Mutating an antibody Fv against a LAGLIDADG homing endonuclease

The target is a homing endonuclease LAGLIDADG domain-containing protein from green plants.

Target sequence: MLKLTEVEKAYIAGFLDGDGSINVQIVRRKDYVLKFQIRFTITFFQKTSRYWFLIFLQKKLKTGVLRKRNDGISELTLTGWQTVKNFLTAFKPYIRLKRRQSVLVLKIIDKLPQSQDLQSFVSLCELVDQIAFLNDSKKRAITATVVRSELGLDN

Starting Fv, numbered sequentially along each chain: VH: EVQLVQSGAEVKKPGSSVKVSCKASGGIFRYLSFSWVRQAPGQGLEWMGVILPIRGTANYAQKFQGRVTITADESTSTAYMELSSLRSEDTAVYYCARAIAWSSGFASWGQGTLVTVSS VL: NFMLTQPHSVSESPGKTVTISCTRSSGDIGEFGVQWYQQRPGSAPTTVIYENSYRPSGVPDRFSGSIDSSSNSASLTISGLKTEDEADYYCQSSDDGTPYQVFGGGTKLTVL

Structure prediction before any mutation:
């Protein structure tokens, strides 16, 4: 449970709307039986000259991994279905520009326990493809079509 | 709600083979995946391998490579584990388990099959 | 290749809270999902927690799971202990370099 005031939640949600992303992507995993994982992230971006602000956010959220990129931008990334669910549940009342992404990600997370076989997993991957659409991200290495083809469902 | 029912207990002599069956119901068999896990008396759980029937591929723990064969038969909705060159230390309860599609864990477990290897 | 280390046994009184630890020897525990299984004597394992903290339908909410990146460990917490919780508990996880699944050595929970 996040122990933040409503003012702090609104502030962080405003920052997320402006300089963050809510994302879900399909990645390869040998340890998963189907060889694919649905990975959930929330990322806050900031110029590296203001890296101290990402440290401040990490302390307030009590989670996330900091990374300095080579292009002068730094990131605080929240990863995993539980961390993302907890964040979105707490901050959703204050998120405005990324509300549709928030709703869709929570929907995907709520369907994870019900995705017990190959067919239901691929159906979730189709919902994941919609996140790229909402984030105006047009190129992905692994789509639901790729997953379906590699698992033999097109055959 | 996928249910796994295994074949009955077996007593085997050293050097022989055993083939344990695991019949699945409550799902579409080709969309499932099956792991085999064993437990020697008084011991913990030990992963043996996995099969993904739609791909027809199996992977085995290195300890069992060369002695274990995991197969699946869609027409009977049954997965099989065969262990050859049995030794007394292969005495164990053998479980089949259905993998969780979005995770590396197991959702459903069979009731177990006791295999006793004795002379 | 890695190991998951659990205490051999833990005990606690009915109504109290117990925590069972599972420490990963290498690799970040937060990157690989951790599952918890309950095995009562003479019975097959059942899943009580998967993917660190998700509780399957039918598992009481007094069972909870968590991870701690600083100690590279997972924990199964059982509150409001009941005598029926007396069982062996196993953690399990994986490594993205192989399809192999690794179980912890198991923890015998005694409810006194």
């Amino acid at each position: 449970m996040l122990k933040l005031t409503e003012v702090e939640k609104a502030y962080i949600a405003g920052f997320l709307d402006g300089d963050g992303s809510i994302n879900v992507q399909i990645v390869r995993r040998k340890d998963y039986v189907l060889k694919f994982q649905i990975r959930f992230t929330i990322t806050f971006f900031q110029k590296t000259s203001r890296y101290w602000f990402l440290i401040f956010l990490q302390k307030k959220l009590k989670t996330g991994v900091l990374r300095k990129r080579n292009d002068g931008i730094s990131e605080l990334t929240l990863t995993g279905w539980q961390t993302v669910k907890n964040f979105l549940t707490a901050f959703k009342p204050y998120i405005r520009l990324k509300r549709r992404q928030s709703v869709l990600v929570l929907k995907i997370i709520d369907k994870l326990p019900q995705s017990q076989d190959l067919q239901s997993f691929v159906s979730l991957c189709e919902l994941v493809d919609q996140i790229a659409f909402l984030n105006d991200s047009k190129k992905r290495a692994i789509t639901a079509t790729v997953v379906r083809s590699e698992l033999g469902l097109d055959n | 709600e996928v249910q796994l029912v295994q074949s009955g207990a077996e007593v085997k002599k050293p050097g022989s083979s055993v083939k344990v069956s695991c019949k699945a119901s409550g799902g579409i068999f080709r969309y499932l995946s099956f792991s085999w896990v064993r437990q020697a008396p008084g011991q913990g759980l030990e992963w043996m391998g996995v099969i993904l029937p739609i791909r027809g591929t199996a992977n085995y723990a290195q300890k069992f490579q060369g002695r274990v064969t995991i197969t699946a038969d869609e027409s009977t909705s049954t997965a099989y584990m065969e262990l050859s060159s049995l030794r007394s230390e292969d005495t164990a309860v053998y479980y089949c388990a259905r993998a969780i599609a979005w995770s590396s864990g197991f959702a459903s477990w069979g009731q177990g099959t006791l295999v006793t290897v004795s002379s | 290749n890695f190991m998951l280390t659990q205490p051999h046994s833990v005990s606690e009184s009915p109504g109290k809270t117990v925590t069972i630890s599972c420490t990963r020897s290498s690799g970040d525990i937060g990157e690989f999902g951790v599952q918890w299984y309950q095995q009562r004597p003479g019975s097959a394992p059942t899943t009580v927690i998967y993917e660190n903290s998700y509780r399957p339908s039918g598992v009481p909410d007094r069972f909870s799971g968590s991870i701690d990146s600083s100690s590279n460990s997972a924990s199964l917490t059982i509150s409001g202990l009941k005598t029926e919780d007396e069982a062996d508990y196993y953690c399990q996880s994986s490594d993205d370099g192989t399809p192999y699944q690794v179980f912890g050595g198991g923890t015998k929970l005694t409810v006194l």

All structures and binding effects here are predictions, not measurements, and may be mistaken.

1. Once light-chain E51R is made, the binder is predicted to grip the target far more loosely than the starting design does. Glu51, in CDR-L2, hydrogen-bonds to target Tyr32 and meets target Trp81 through packing and a backbone hydrogen bond. The arginine variant yields no reliable structure, so we can only infer that the longer, oppositely charged side chain fits poorly.

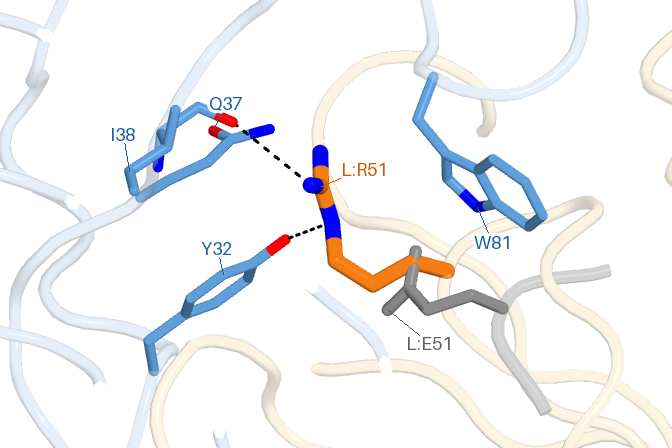
Light-chain E51R near target Tyr32 and Trp81, with the old side chain gray, the new one orange and target residues blue. Only one of the repeated predictions is pictured each time, with dashes for its possible hydrogen bonds; the discussion ignores those that don't recur across predictions.

2. The next candidate carries light-chain S53N, and the predicted verdict is an impaired binder. Ser53, in CDR-L2, hydrogen-bonds to target Gln82. Asparagine could also form hydrogen bonds, with a different reach, but this complex cannot be modelled with confidence and the cause stays uncertain.

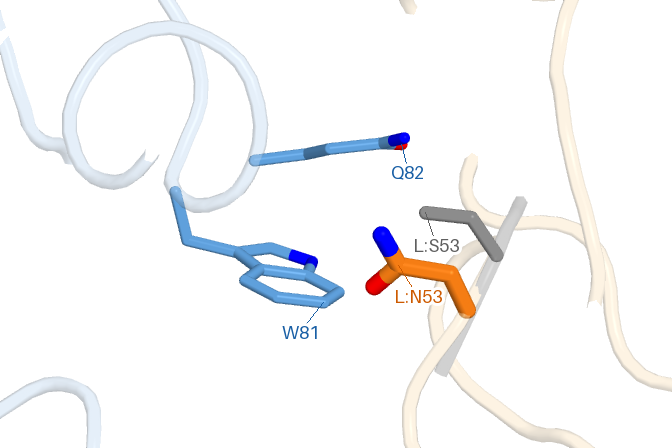
Light-chain S53N beside target Trp81 and Gln82.

3. What light-chain Y54F does to predicted binding is improve it. Both rings lie against target Trp81 and Pro113, so this CDR-L2 site may prefer an aromatic without a polar hydroxyl. Elsewhere, heavy-chain Ala101 gains contact with target Leu34 and a backbone hydrogen bond with Gln116, while light-chain Glu51 stops packing against Trp81. This candidate becomes the best design so far.

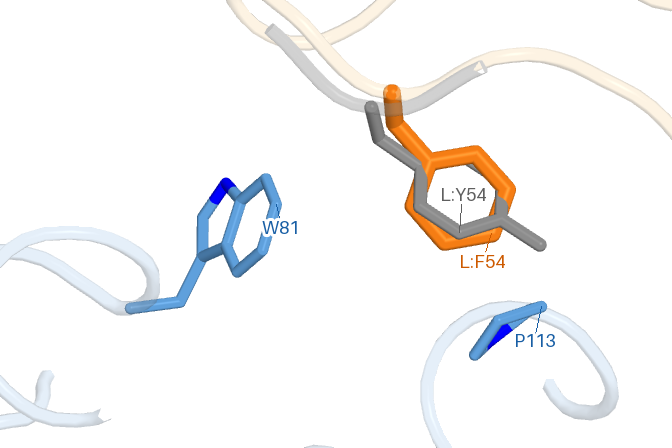
Light-chain Y54F with target Trp81 and Pro113.

4. With light-chain Q101N, the binder is expected to bind less readily than the best design so far. Gln101, in CDR-L3, hydrogen-bonds to the backbone of target Asp31. Asparagine makes no lasting contact, probably because its amide falls one methylene short. A new salt bridge from light-chain Asp96 to target Arg29 does not rescue the candidate, which also loses several heavy-chain contacts.

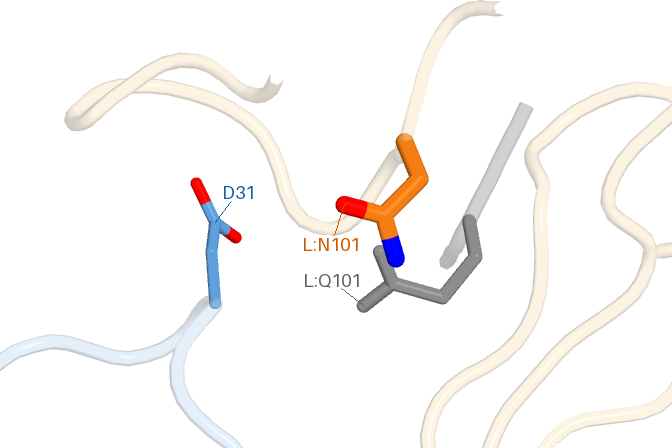
Light-chain Q101N near target Asp31.

5. Once light-chain S53V is made, the modelled grip is looser. Valine has no hydroxyl and only grazes target Gln82, where serine makes a hydrogen bond. Heavy-chain Ala101 also loses touch with target Leu34. Since asparagine fares poorly too, the site seems to want a side chain that is both small and polar.

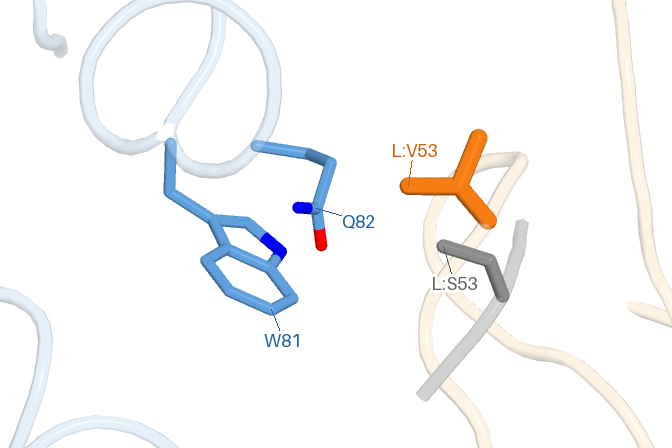
Light-chain S53V beside target Trp81 and Gln82.

6. For heavy-chain N59D, the computed verdict is an improved binder. Asn59, in CDR-H2, hydrogen-bonds to target Lys35, and aspartate turns that link into a salt bridge. Adding a complementary charge with almost no change in shape likely explains the gain, even though heavy-chain Arg55 loses its packing against target Glu150. The mutation is carried forward with Y54F.

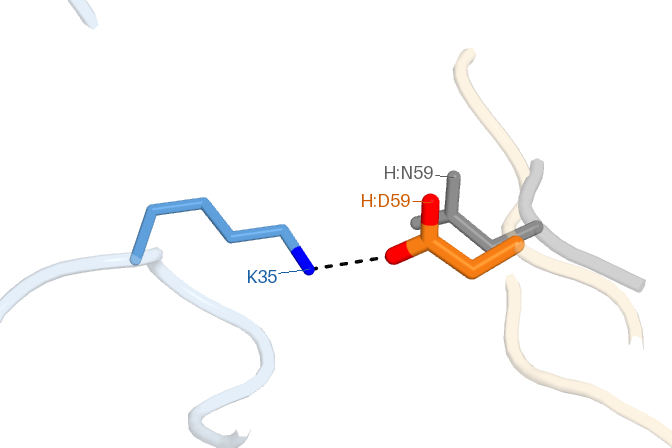
Heavy-chain N59D with target Lys35.

7. What light-chain G30N does to predicted binding is essentially nothing. Neither residue keeps contact with the target from this CDR-L1 position, so the added amide presumably has no partner there. Glycine stays.

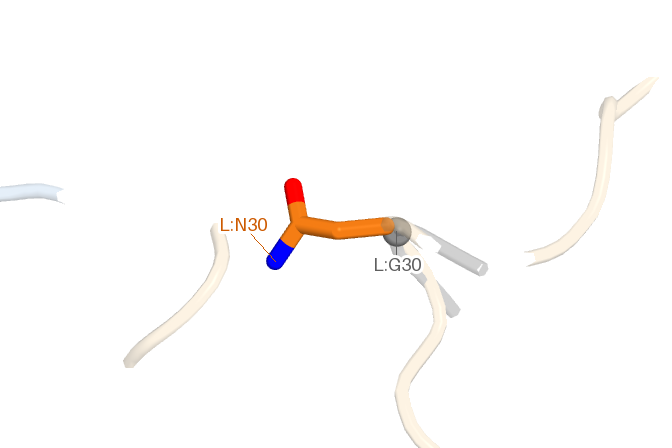
Light-chain G30N, with no target residue near enough to draw.

8. With heavy-chain A101S, the binder is expected to bind much as before. Ala101, in CDR-H3, rests against target Leu34, Asp117 and Phe121 and shares a backbone hydrogen bond with Gln116. Serine instead hydrogen-bonds to the side chain and backbone of target Ser115, and heavy-chain Tyr31 loses packing against target Leu118. The polar gains appear to balance the losses, and alanine is retained.

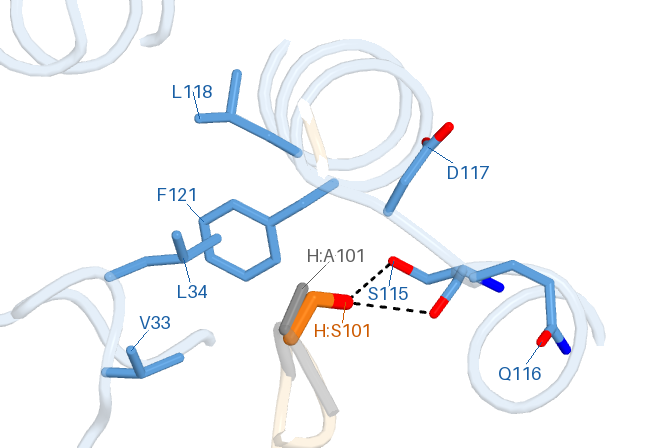
Heavy-chain A101S among target Leu34, Ser115, Gln116, Asp117 and Phe121.

9. Once heavy-chain R55Y is made, the binder is predicted to grip far more loosely. Arg55, in CDR-H2, lies against target Leu151 and hydrogen-bonds to the backbone of Glu150. Tyrosine keeps only the Leu151 contact. Heavy-chain Tyr31 also loses its contact with target Asp117 and its backbone bond with Leu118, and heavy-chain Val50 leaves target Val33. A rigid ring in place of a flexible donor may unsettle the surrounding interface.

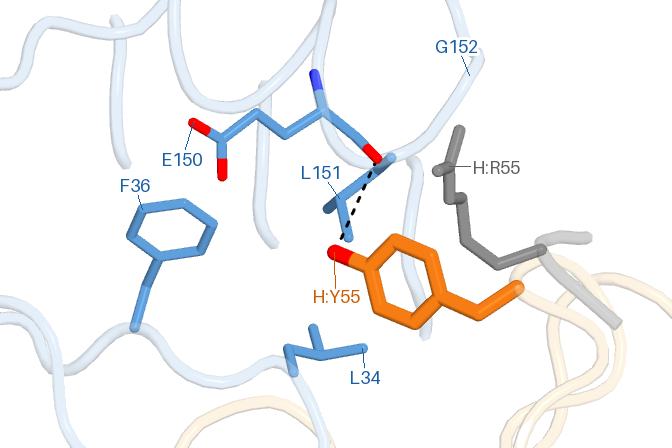
Heavy-chain R55Y near target Glu150, Leu151 and Gly152.

10. For light-chain G97D, the predicted verdict is an equivalent binder. Glycine and aspartate both just brush target Lys30 from CDR-L3. No salt bridge forms, which suggests that an opposite charge nearby offers little unless the groups can pair. The mutation is not kept.

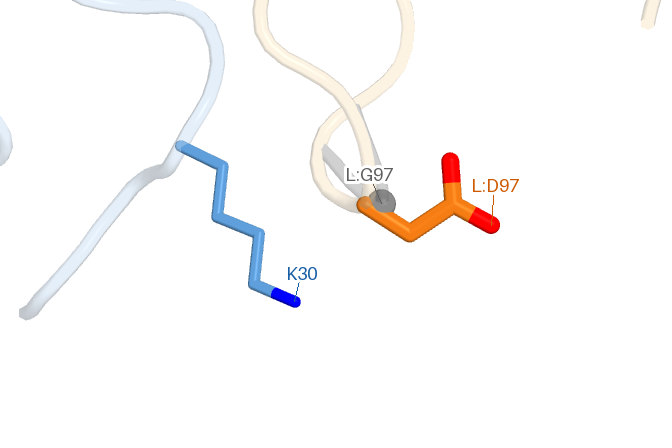
Light-chain G97D near target Lys30.

11. What heavy-chain I100T does to computed binding is reduce it sharply. Both CDR-H3 residues only skim target Val33 and Gln116, so direct contacts do not explain the drop. Nearby, heavy-chain Ala101 and light-chain Tyr50 lose hydrogen bonds with Gln116, and heavy-chain Trp102 trades target Phe121 for Pro113. The larger, nonpolar isoleucine may help hold the loop in shape.

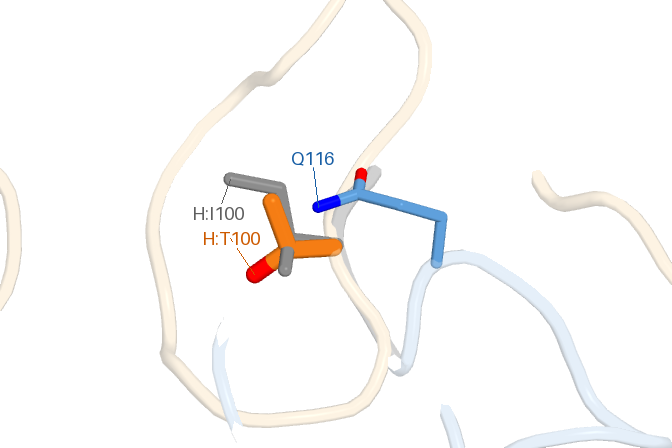
Heavy-chain I100T beside target Gln116.

12. With light-chain P99D, the binder is expected to bind far less readily. Pro99, in CDR-L3, lightly touches target Lys30, Asp31 and Lys35, whereas aspartate holds no contact. Light-chain Thr98 loses its backbone hydrogen bond with Asp31, and light-chain Asp96 comes away from target Arg29. New polar contacts elsewhere do not compensate. Proline restricts the backbone, so it probably positions its neighbours.

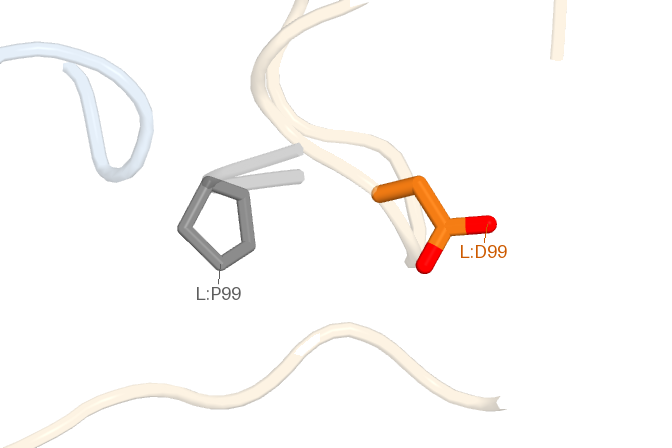
Light-chain P99D, with the old binder laid onto the new pose and no target residue near enough to draw.

13. Once light-chain E51T is made, the predicted grip is looser than that of the best design so far. Threonine keeps the backbone hydrogen bond to target Trp81 and even adds packing there. However, heavy-chain Ala101 loses its links to target Leu34, Gln116 and Phe121. With arginine also unfavorable, glutamate's charge or shape may matter, although the local contacts do not show how.

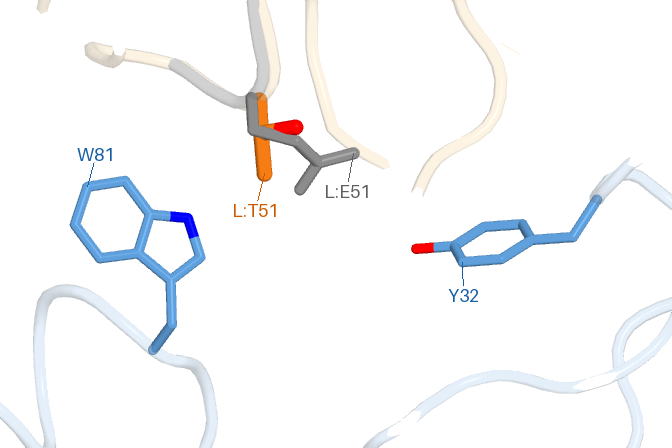
Light-chain E51T with target Tyr32 and Trp81.

14. For heavy-chain S33M, the computed verdict is an improved binder. Ser33, in CDR-H1, touches only target Val33, while methionine reaches Leu34 as well. Its long, flexible, nonpolar side chain plausibly covers this hydrophobic pair better. Heavy-chain Ile100 and Ala101 also settle against target Gln116, though Ala101 leaves Asp117. The mutation joins the best design so far.

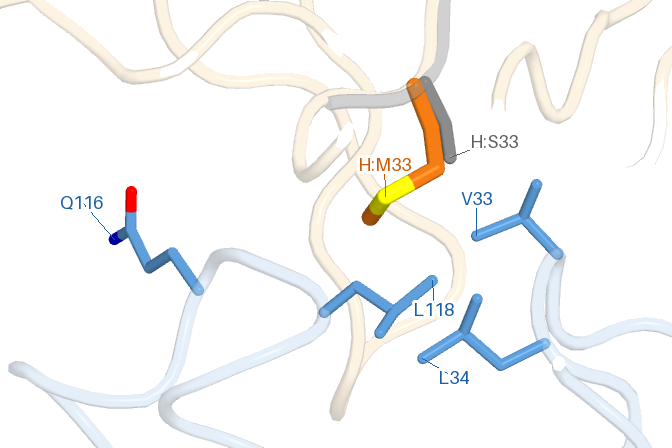
Heavy-chain S33M with target Val33, Leu34, Gln116 and Leu118.

15. What light-chain Y50I does to modelled binding is next to nothing. Framework residue Tyr50 hydrogen-bonds to target Gln116, which isoleucine's side chain cannot do. Heavy-chain Trp102 loses its hydrogen bond to target Leu112 and its contacts with Ser115 and Phe121 but gains Pro113, while light-chain Glu51 bonds to target Tyr32. These shifts may offset one another, and tyrosine stays.

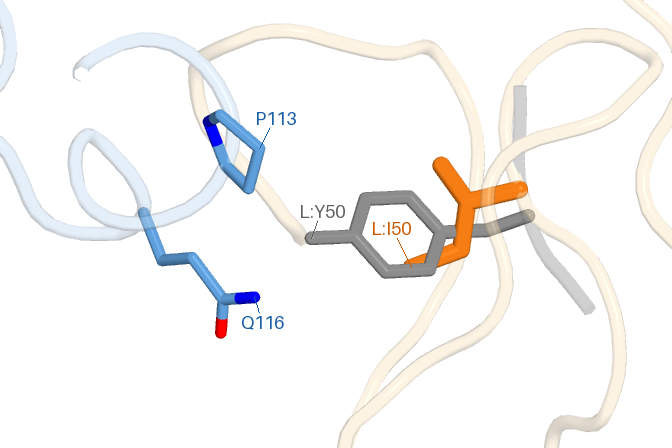
Light-chain Y50I near target Pro113 and Gln116.

The best design overall is candidate 14, which combines light-chain Y54F with heavy-chain N59D and S33M. It is predicted to bind far better than the starting design, and its interface is modelled with confidence.

Final sequence: VH: EVQLVQSGAEVKKPGSSVKVSCKASGGIFRYLMFSWVRQAPGQGLEWMGVILPIRGTADYAQKFQGRVTITADESTSTAYMELSSLRSEDTAVYYCARAIAWSSGFASWGQGTLVTVSS VL: NFMLTQPHSVSESPGKTVTISCTRSSGDIGEFGVQWYQQRPGSAPTTVIYENSFRPSGVPDRFSGSIDSSSNSASLTISGLKTEDEADYYCQSSDDGTPYQVFGGGTKLTVL

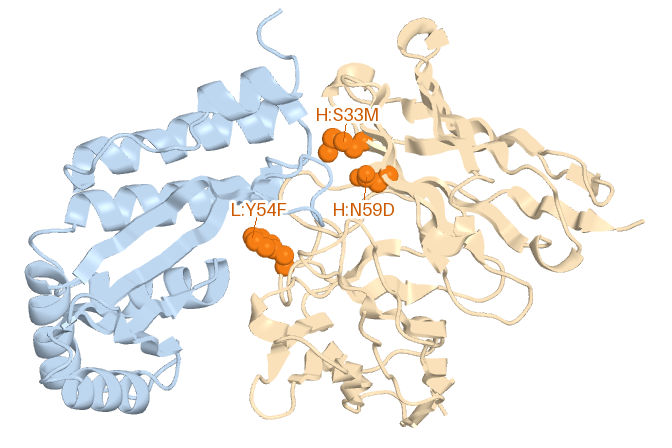
The final complex, with the target pale blue, the binder pale orange and the side chains changed by Y54F, N59D and S33M as orange spheres.

Around target residues 29 to 35, the predictions favor nonpolar cover with well-placed polar partners. Heavy-chain Met33, Val50, Leu52 and Ala99 cover target Val33 and Leu34. An acid at heavy-chain 59 pairs with target Lys35, and light-chain Ser94, Thr98 and Gln101 hydrogen-bond to target Asp31.

Along target residues 112 to 121, the modelled interface rests on heavy-chain aromatics Tyr31 and Trp102, the donor Arg98 and a small residue at 101. Near target Trp81 and Gln82, the predictions favor light-chain Glu51, Ser53 and Phe54, and at target Glu150 they favor the long reach of heavy-chain Arg55.

The mutations to avoid, on these predictions, are those that shorten or remove the hydrogen-bonding groups at light-chain 53 and 101 or heavy-chain 55, or that replace light-chain Glu51. Polar replacements for heavy-chain Ile100 and light-chain Pro99 are also disfavored, probably because these residues support the loops that make the contacts.